# Designing a minibinder for a Gimesia IrrE N-terminal-like domain

The binder covers a largely helical, hydrophobic face of its target, the IrrE N-terminal-like domain-containing protein from Gimesia sp. Loops and a short stretch of strand border this face. The 82-residue minibinder meets it mainly with two helices and a strand. All structures and binding effects here come from computation, not from laboratory tests.

Target sequence: MRKLDIGGHKYSVKFMDGEKTGEDNKYLFGMNNPRTCEIFLDEKLVTSRRNETFLHEVIHVILVNTGCDHDEGLIESLANGFHQLGVGEYLWKKVEK

Starting binder: MPMSPEEILEILEQMEDVVREYEQSDEEYKQIVIRAELGERVLEIKLSGEQAPQEIKEVAPILSGLYRLLEDVEEDEEEEEQ

A model of the two together, with the target as the first chain:
């Protein structure tokens, strides 16, 4: 089972159907649930998009632990920048083992 | 070629240093530039506008959190070799 310890909480990483999970005809690439410590990724994402989306959800979870409000645009920018450095790929390799 | 975890950690350290400098400043600033360079690779984050002081509060824990996650990967590998 895929798990990642984020701030002392072990998150399960699972796949979902992004079209069926969305509300009001929205397509979701990823989401997280800090109450159950779960990260969900759309099962149809190509590898590079999955790695960036995974990183995006991890960043959200990090911020949940701080209690700060978050700016989605900032998180998207950071996720893209660090994805280009390979951060998402490294975190995925840890989980996929 | 993707960067090694060690190289990524160095970039994160540079970015944390920049964030620390802004957090220690008494000045209210309208633009914050967080830039890290390693070799030919550059990562630059610009925060601007009235939200910049709040955005820096979000960036700091993100950098710290990512650092710990990547650092844990290295520690796990060392323990397996012992």
């Amino acid at each position: 089972m895929r798990k990642l310890d984020i701030g002392g909480h072990k998150y399960s990483v699972k796949f979902m159907d992004g079209e069926k999970t969305g509300e009001d005809n929205k397509y979701l690439f990823g989401m997280n649930n800090p109450r159950t410590c779960e990260i969900f990724l759309d099962e149809k994402l190509v590898t590079s998009r999955r790695n960036e989306t995974f990183l995006h959800e991890v960043i959200h979870v990090i911020l949940v632990n701080t209690g700060c409000d978050h700016d989605e645009g900032l998180i998207e920018s950071l996720a893209n920048g660090f994805h280009q450095l390979g951060v998402g790929e490294y975190l995925w390799k840890k989980v996929e083992k | 070629m993707p960067m090694s975890p060690e190289e990524i950690l160095e970039i994160l350290e540079q970015m944390e240093d920049v964030v620390r400098e802004y957090e220690q400043s008494d000045e209210e600033y309208k633009q914050i530039v967080i830039r890290a360079e390693l070799g030919e690779r550059v990562l630059e984050i610009k925060l601007s506008g009235e939200q910049a002081p709040q955005e820096i509060k979000e960036v700091a824990p993100i950098l710290s959190g990512l650092y710990r996650l990547l650092e844990d990967v290295e520690e796990d590998e060392e323990e397996e070799e012992q």

Each design is compared with the parent sequence, the best one so far, and its changes are kept only if it improves on that parent. Residues belong to the binder unless marked as the target's.

## Design 1

Is L63→F/D76→R predicted to bind more tightly or more loosely than the parent sequence?

Result: Neither; predicted affinity is about the same.

In helix 2, F63 keeps the leucine's contact with target F82 and also reaches target L78. R76 trades a salt bridge with target K94 for one with target D5. Contacts shift elsewhere too, with no net benefit.

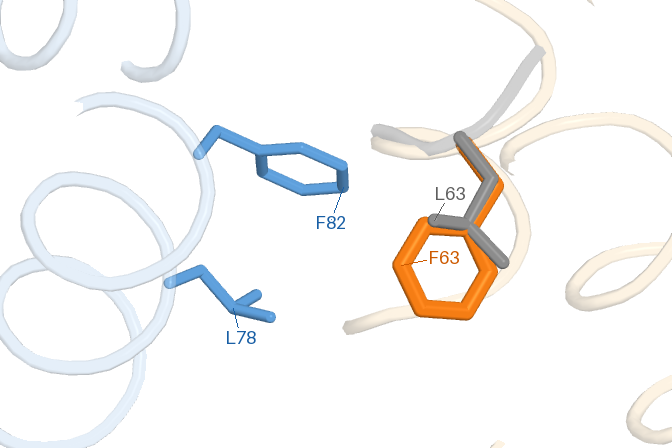
L63→F beside target L78 and F82, with the old side chain gray, the new one orange and target residues blue. Only one of the repeated predictions is pictured each time, with dashes for its possible hydrogen bonds; the discussion ignores those that don't recur across predictions.

## Design 2

What does I62→F/D76→N do to target engagement?

Result: Probably nothing, by the prediction.

F62, in helix 2, still touches target I59 and L78, and exchanges target L63 for target I62 and F82. Neutral N76 loses the salt bridge to target K94, but E77 forms one instead, which may compensate.

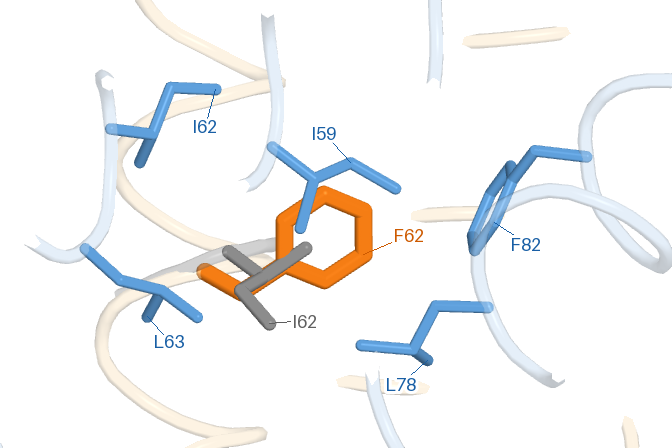
I62→F among target I59, I62, L63, L78 and F82.

## Design 3

Would P5→Y/L70→Y disrupt binding?

Result: No, modelled binding looks undisturbed.

In helix 1, Y5 only grazes target Y90, where the proline rested. In helix 2, Y70 extends from target V87 to target Y90 and L91. The loss and the gain may cancel.

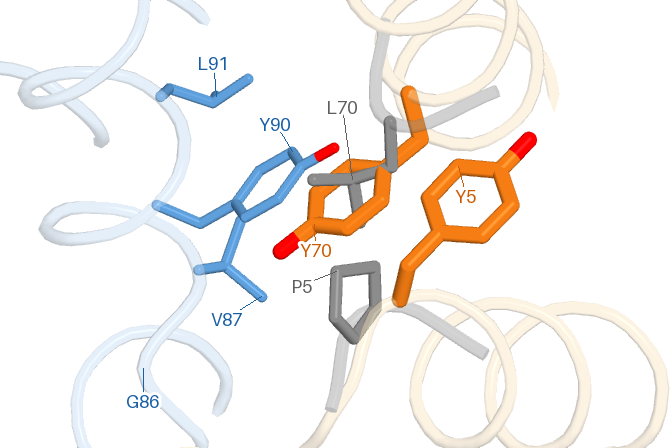
P5→Y/L70→Y near target V87, Y90 and L91.

## Design 4

Following S4→M/G65→I, how does the binder compare with the parent sequence?

Result: It is predicted to bind comparably.

Loop position 4 hardly reaches target Y90 with either side chain. I65 gives helix 2 a hydrophobic contact with target I62, which glycine only skimmed. Meanwhile E58 loses its hydrogen bond to the backbone of target D71, possibly offsetting that gain.

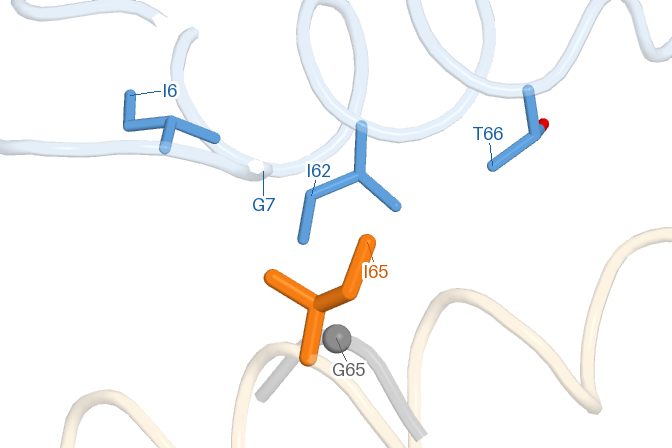
G65→I near target I62 and T66.

## Design 5

Is L12→A/D76→E a tighter or a looser binder?

Result: Looser, in the prediction.

L12 lies against target F82 from helix 1, and alanine is too short to do more than brush it. E76 loses the salt bridge to target K94. Earlier changes at 76 were tolerated, so the lost hydrophobic packing is the likelier cause.

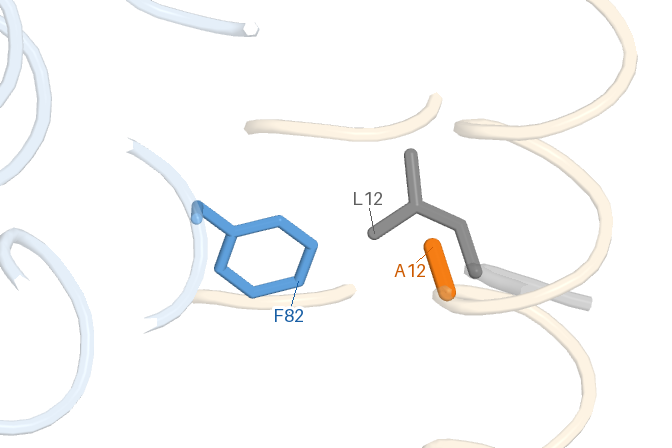
L12→A opposite target F82.

## Design 6

Predict the consequence of I11→G/L70→E for target engagement.

Result: Weaker engagement is expected.

G11 gives up a marginal contact with target L85, and glycine may destabilize helix 1. Charged E70 abandons the leucine's hydrophobic contact with target V87. L12 and L43 also come away from target F82. Either change could be responsible.

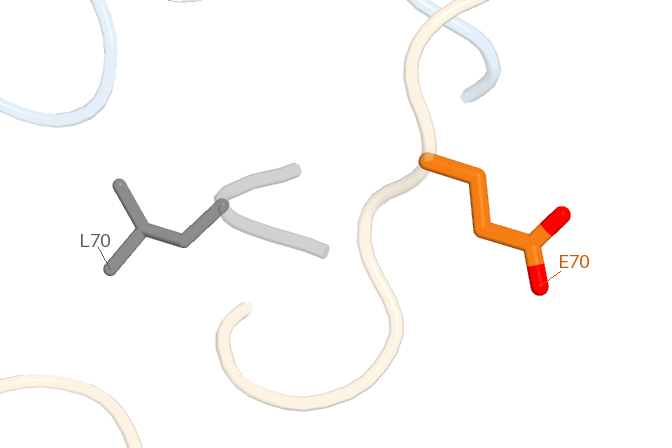
L70→E, with the old binder laid onto the new pose and no target residue near enough to draw.

## Design 7

Would L43→F/L66→N disrupt binding?

Result: Yes, predicted binding is severely disrupted.

In the parent, L43 on strand 2 covers target G81 and F82, while L66 in helix 2 sits against target I62 and F82. The variant cannot be placed reliably, so its contacts are unknown. Polar asparagine plausibly suits this greasy site poorly, though the bulkier F43 may contribute.

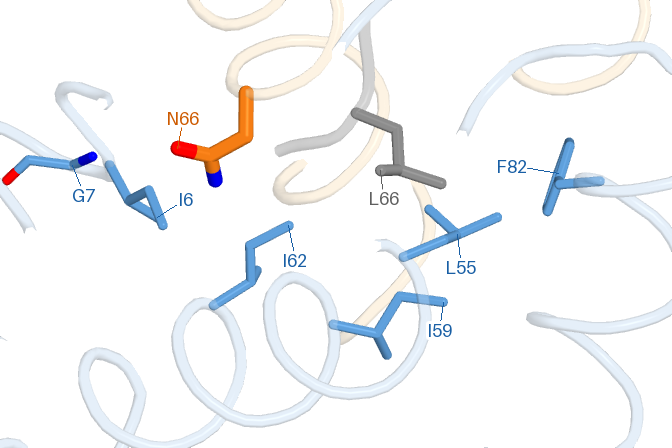
L66→N, laid onto the earlier pose, near target I59, I62 and F82.

## Design 8

After E55→R/L69→P, how does binding compare with the parent's?

Result: The prediction is about level.

In helix 2, R55 replaces a likely repulsion from target D71 with a salt bridge. P69 keeps target L4 and makes a backbone hydrogen bond to target K94, but releases target I6 and L91. Better electrostatics may be balancing poorer packing.

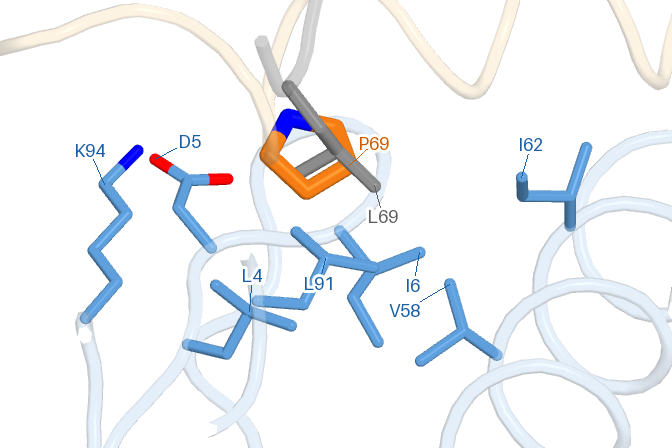
L69→P near target L4, I6, L91 and K94.

## Design 9

Does R41→E/L66→E tighten or loosen binding?

Result: Modelled binding is far looser.

R41, on strand 2, only skims target L85 in the parent, whereas L66 nestles against target I62 and F82. No dependable binding arrangement emerges for the variant. Burying a charge at 66 is the likely problem, consistent with design 7, although neither design changes that position alone.

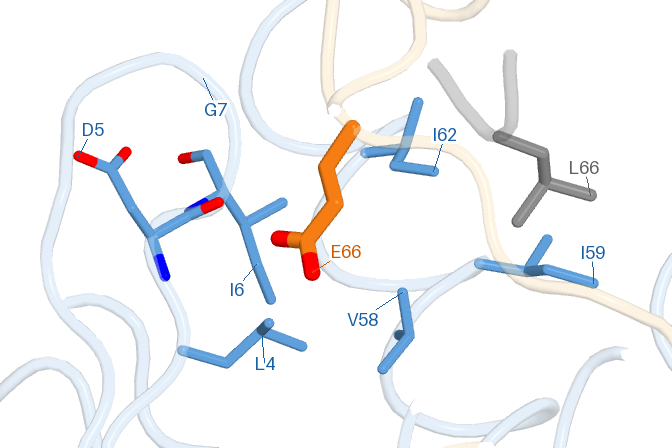
L66→E, laid onto the earlier pose, near target I6, V58, I59 and I62.

## Design 10

What follows from I8→F/E58→D for target engagement?

Result: No real change is predicted.

F8, in helix 1, adds target L85 and G86 to its contacts with target V87 and Y90. In helix 2, the shorter D58 loses the hydrogen bond to the backbone of target D71 and only brushes that loop. The effects may offset each other.

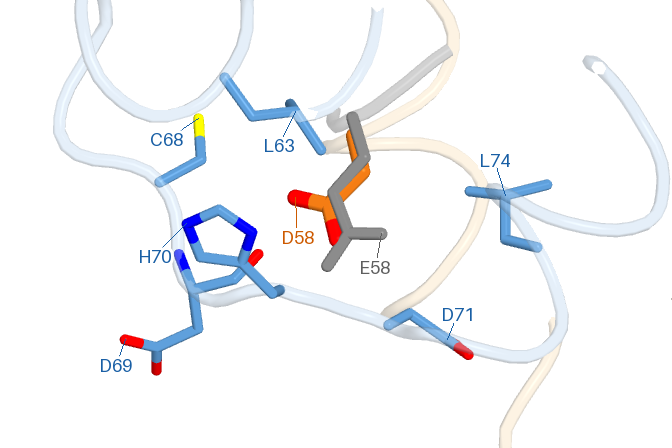
E58→D beside target D69, H70, D71 and L74.

## Design 11

Would M1→N/L43→M disrupt binding?

Result: No, it enhances predicted binding and becomes the parent sequence.

Position 1 makes no lasting contact before or after. M43 keeps target G81 and F82 and also reaches target L85. The long, flexible methionine probably fits this hydrophobic patch better, making it the likelier contributor. The gain comes despite losing the salt bridge from D76 to target K94.

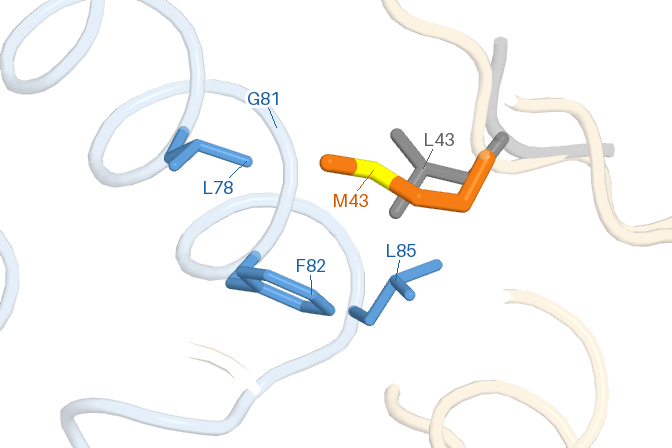
L43→M against target L78, G81, F82 and L85.

## Design 12

Following M3→F/I8→F, how does the binder compare with its parent?

Result: Computed binding is comparable.

In the opening loop, F3 spreads across target L85, G86, V87 and Y90, but loses the backbone hydrogen bonds M3 made to target L85 and Y90. F8 shifts from target Y90 toward target F82 and L85. Broader aromatic contact brings no net gain.

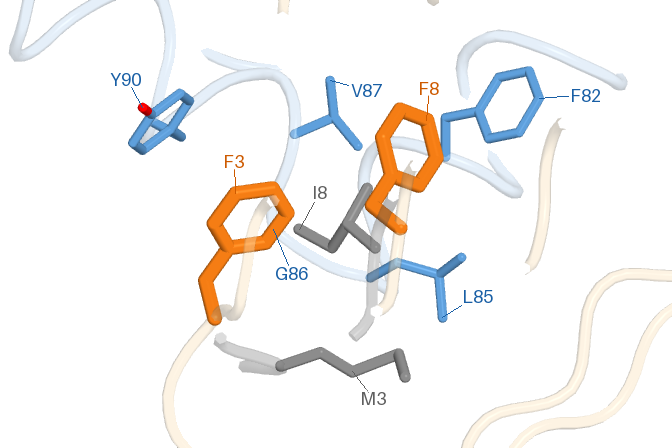
M3→F/I8→F near target F82, L85, V87 and Y90.

## Design 13

Is E58→Q/P61→A a tighter or a looser binder?

Result: Tighter, as modelled; both changes enter the parent sequence.

Q58 preserves the hydrogen bond to the backbone of target D71 and lies against target L63, D69 and L74. A neutral amide probably suits this acidic loop better than glutamate. A61 touches target T66 as the proline did and may steady helix 2. Their contributions cannot be separated.

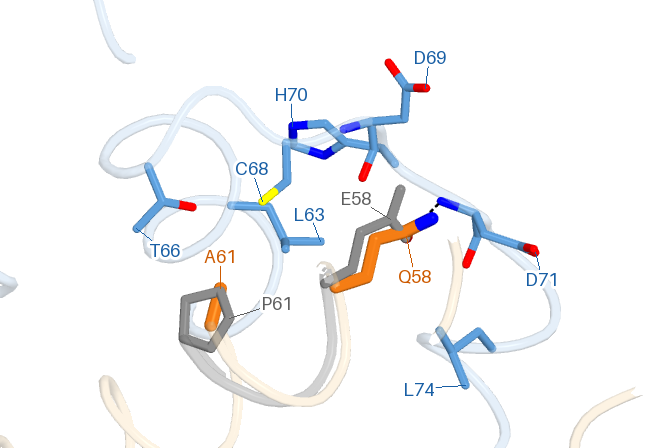
E58→Q/P61→A near target L63, T66, D69, D71 and L74.

## Design 14

Predict the consequence of M43→Q/L47→V.

Result: Engagement is expected to weaken.

In the current parent, M43 spans target L78, G81, F82 and L85. Glutamine is similar in length but polar, and retains only target L85. Further along strand 2, V47 loses a faint contact with target L74. The larger loss at 43 probably matters more.

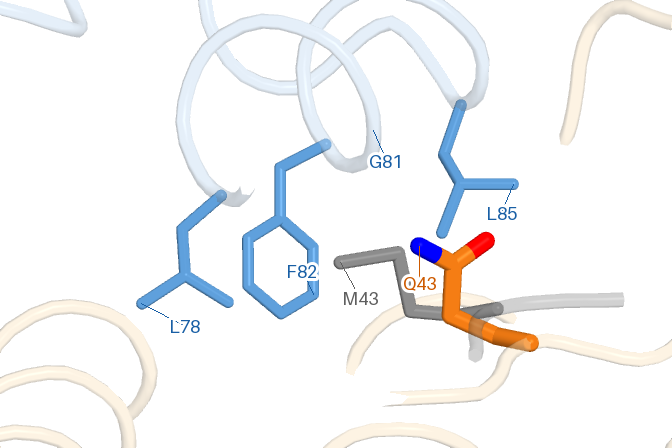
M43→Q beside target L78, G81, F82 and L85.

## Design 15

Would M43→E/A61→I disrupt binding?

Result: Yes, predicted binding suffers.

Charged E43, like the glutamine before it, holds only target L85. I61 reaches beyond target T66 to target L63 and C68, while Q58 slips off target D69. Position 43 again appears to need a nonpolar side chain, though crowding at 61 is also possible.

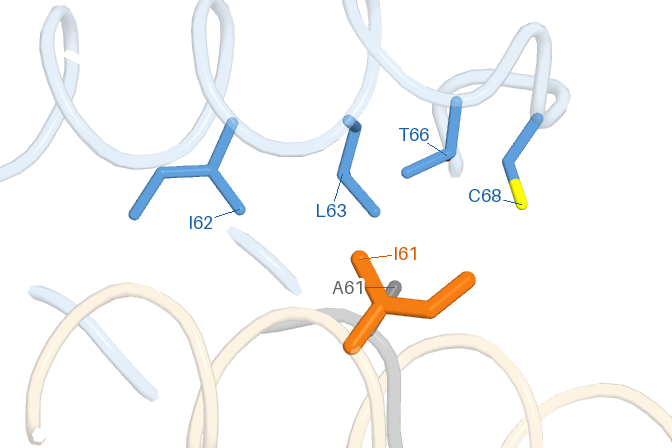
A61→I near target L63, T66 and C68.

## Design 16

With Q58→L/L66→I, how does the binder compare with its parent?

Result: It is predicted to bind worse.

L58 touches target C68 and L74, but its side chain cannot hydrogen-bond to the backbone of target D71. I66 keeps target I62 and F82, yet M15 loses target F82 and A61 loses target T66. The missing hydrogen bond or isoleucine's different branching could be responsible.

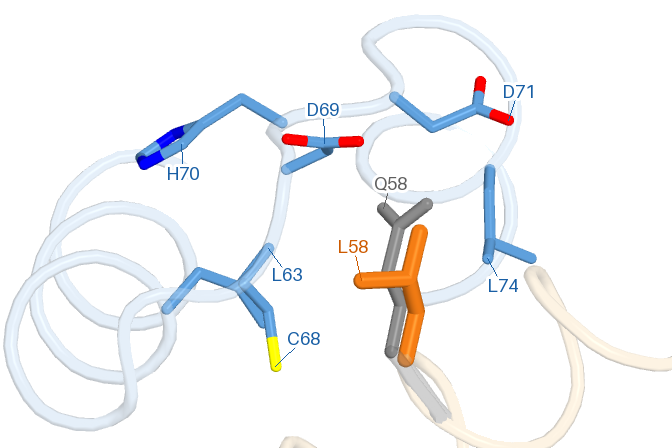
Q58→L beside target C68, D69, D71 and L74.

## Design 17

Does L63→W/V73→I make a tighter or a looser binder?

Result: Much looser, by the prediction.

W63 adds target L78 to its contact with target F82, but M43 loses target L78 and M15 loses target F82. Late in helix 2, I73 adds target Y90 to its contact with target K94. Tryptophan may displace its neighbors in a space that tolerated phenylalanine.

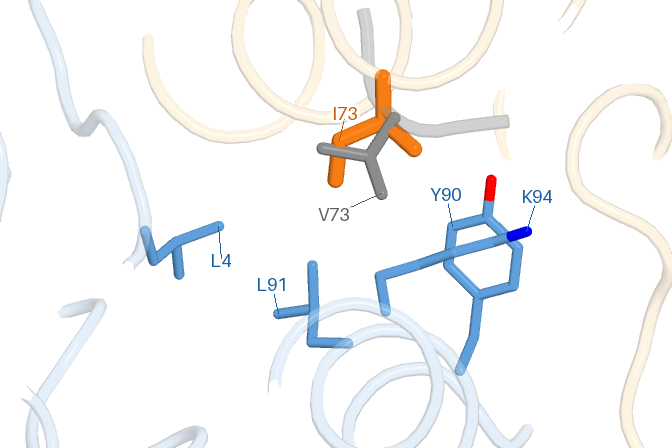
V73→I near target Y90 and K94.

## Design 18

What does I62→L/L69→H mean for target engagement?

Result: Far weaker engagement is predicted.

L62 trades target L63 for target I62. H69 loses target I6 while gaining backbone-involving hydrogen bonds with target D5 and K94. Q58 also loses its hydrogen bond to target D71. Both positions tolerated other changes earlier, and these contacts do not fully explain so large a drop.

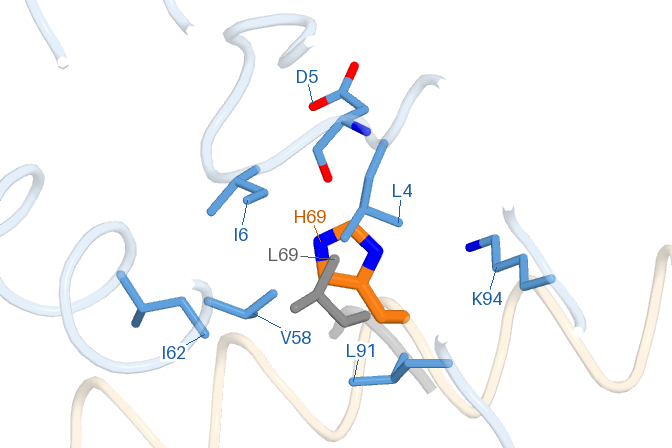
L69→H near target L4, D5, I6, L91 and K94.

## Design 19

Would Q54→E/V73→I disrupt binding?

Result: No, predicted binding improves, and both changes are kept.

I73 again adds target Y90 to its contact with target K94, and E77 forms a salt bridge with that lysine. E54, in helix 2, brings a like charge near target D69, which glutamine only grazed. That looks unfavorable, so I73 is the more plausible contributor. Its presence here also points to W63 as the problem in design 17.

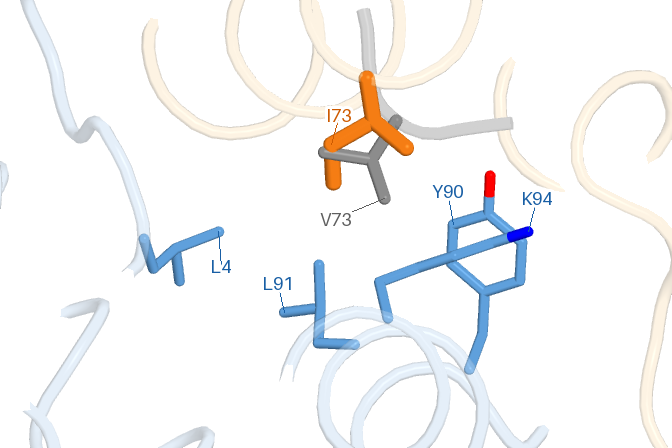
V73→I beside target L4, Y90, L91 and K94.

## The resulting binder

Design 19 is the best overall and is predicted to bind far better than the start, with a confidently modelled interface. It carries M1→N/L43→M/Q54→E/E58→Q/P61→A/V73→I.

Final binder: NPMSPEEILEILEQMEDVVREYEQSDEEYKQIVIRAELGERVMEIKLSGEQAPEEIKQVAAILSGLYRLLEDIEEDEEEEEQ

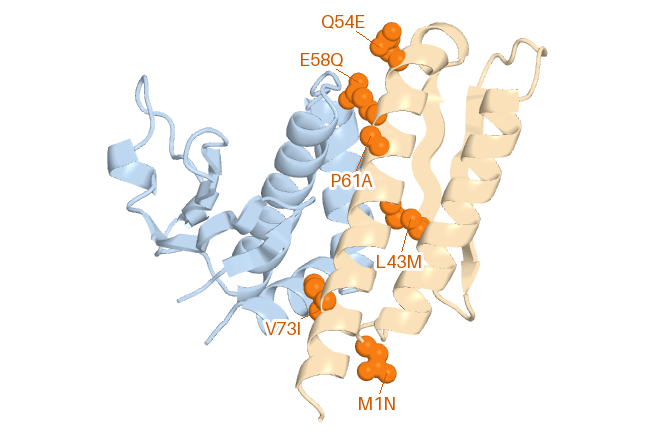
The final complex, with the target pale blue, the binder pale orange and side chains that differ from the start as orange spheres.

## What this target wants

The predictions favor a hydrophobic center around target F82, supplied by L12, M15, M43, L63 and L66, with I45 and I62 covering target L78. Methionine does best among the residues tried at 43, and leucine is the safest choice at 66. Phenylalanine is tolerated at 62 and 63 without evident gain.

At the acidic loop, the predictions favor neutral Q58, hydrogen-bonded to the backbone of target D71, alongside a small A61. Around target Y90 and L91, they favor nonpolar contacts from I8, L69, L70 and I73. The salt bridge from position 76 appears dispensable.

They disfavor polar or charged residues at 43 and 66, alanine at 12, tryptophan at 63 and glutamate at 70, as well as the pairings I62→L/L69→H and Q58→L/L66→I. Since every design changes two positions, each single-residue preference remains an inference.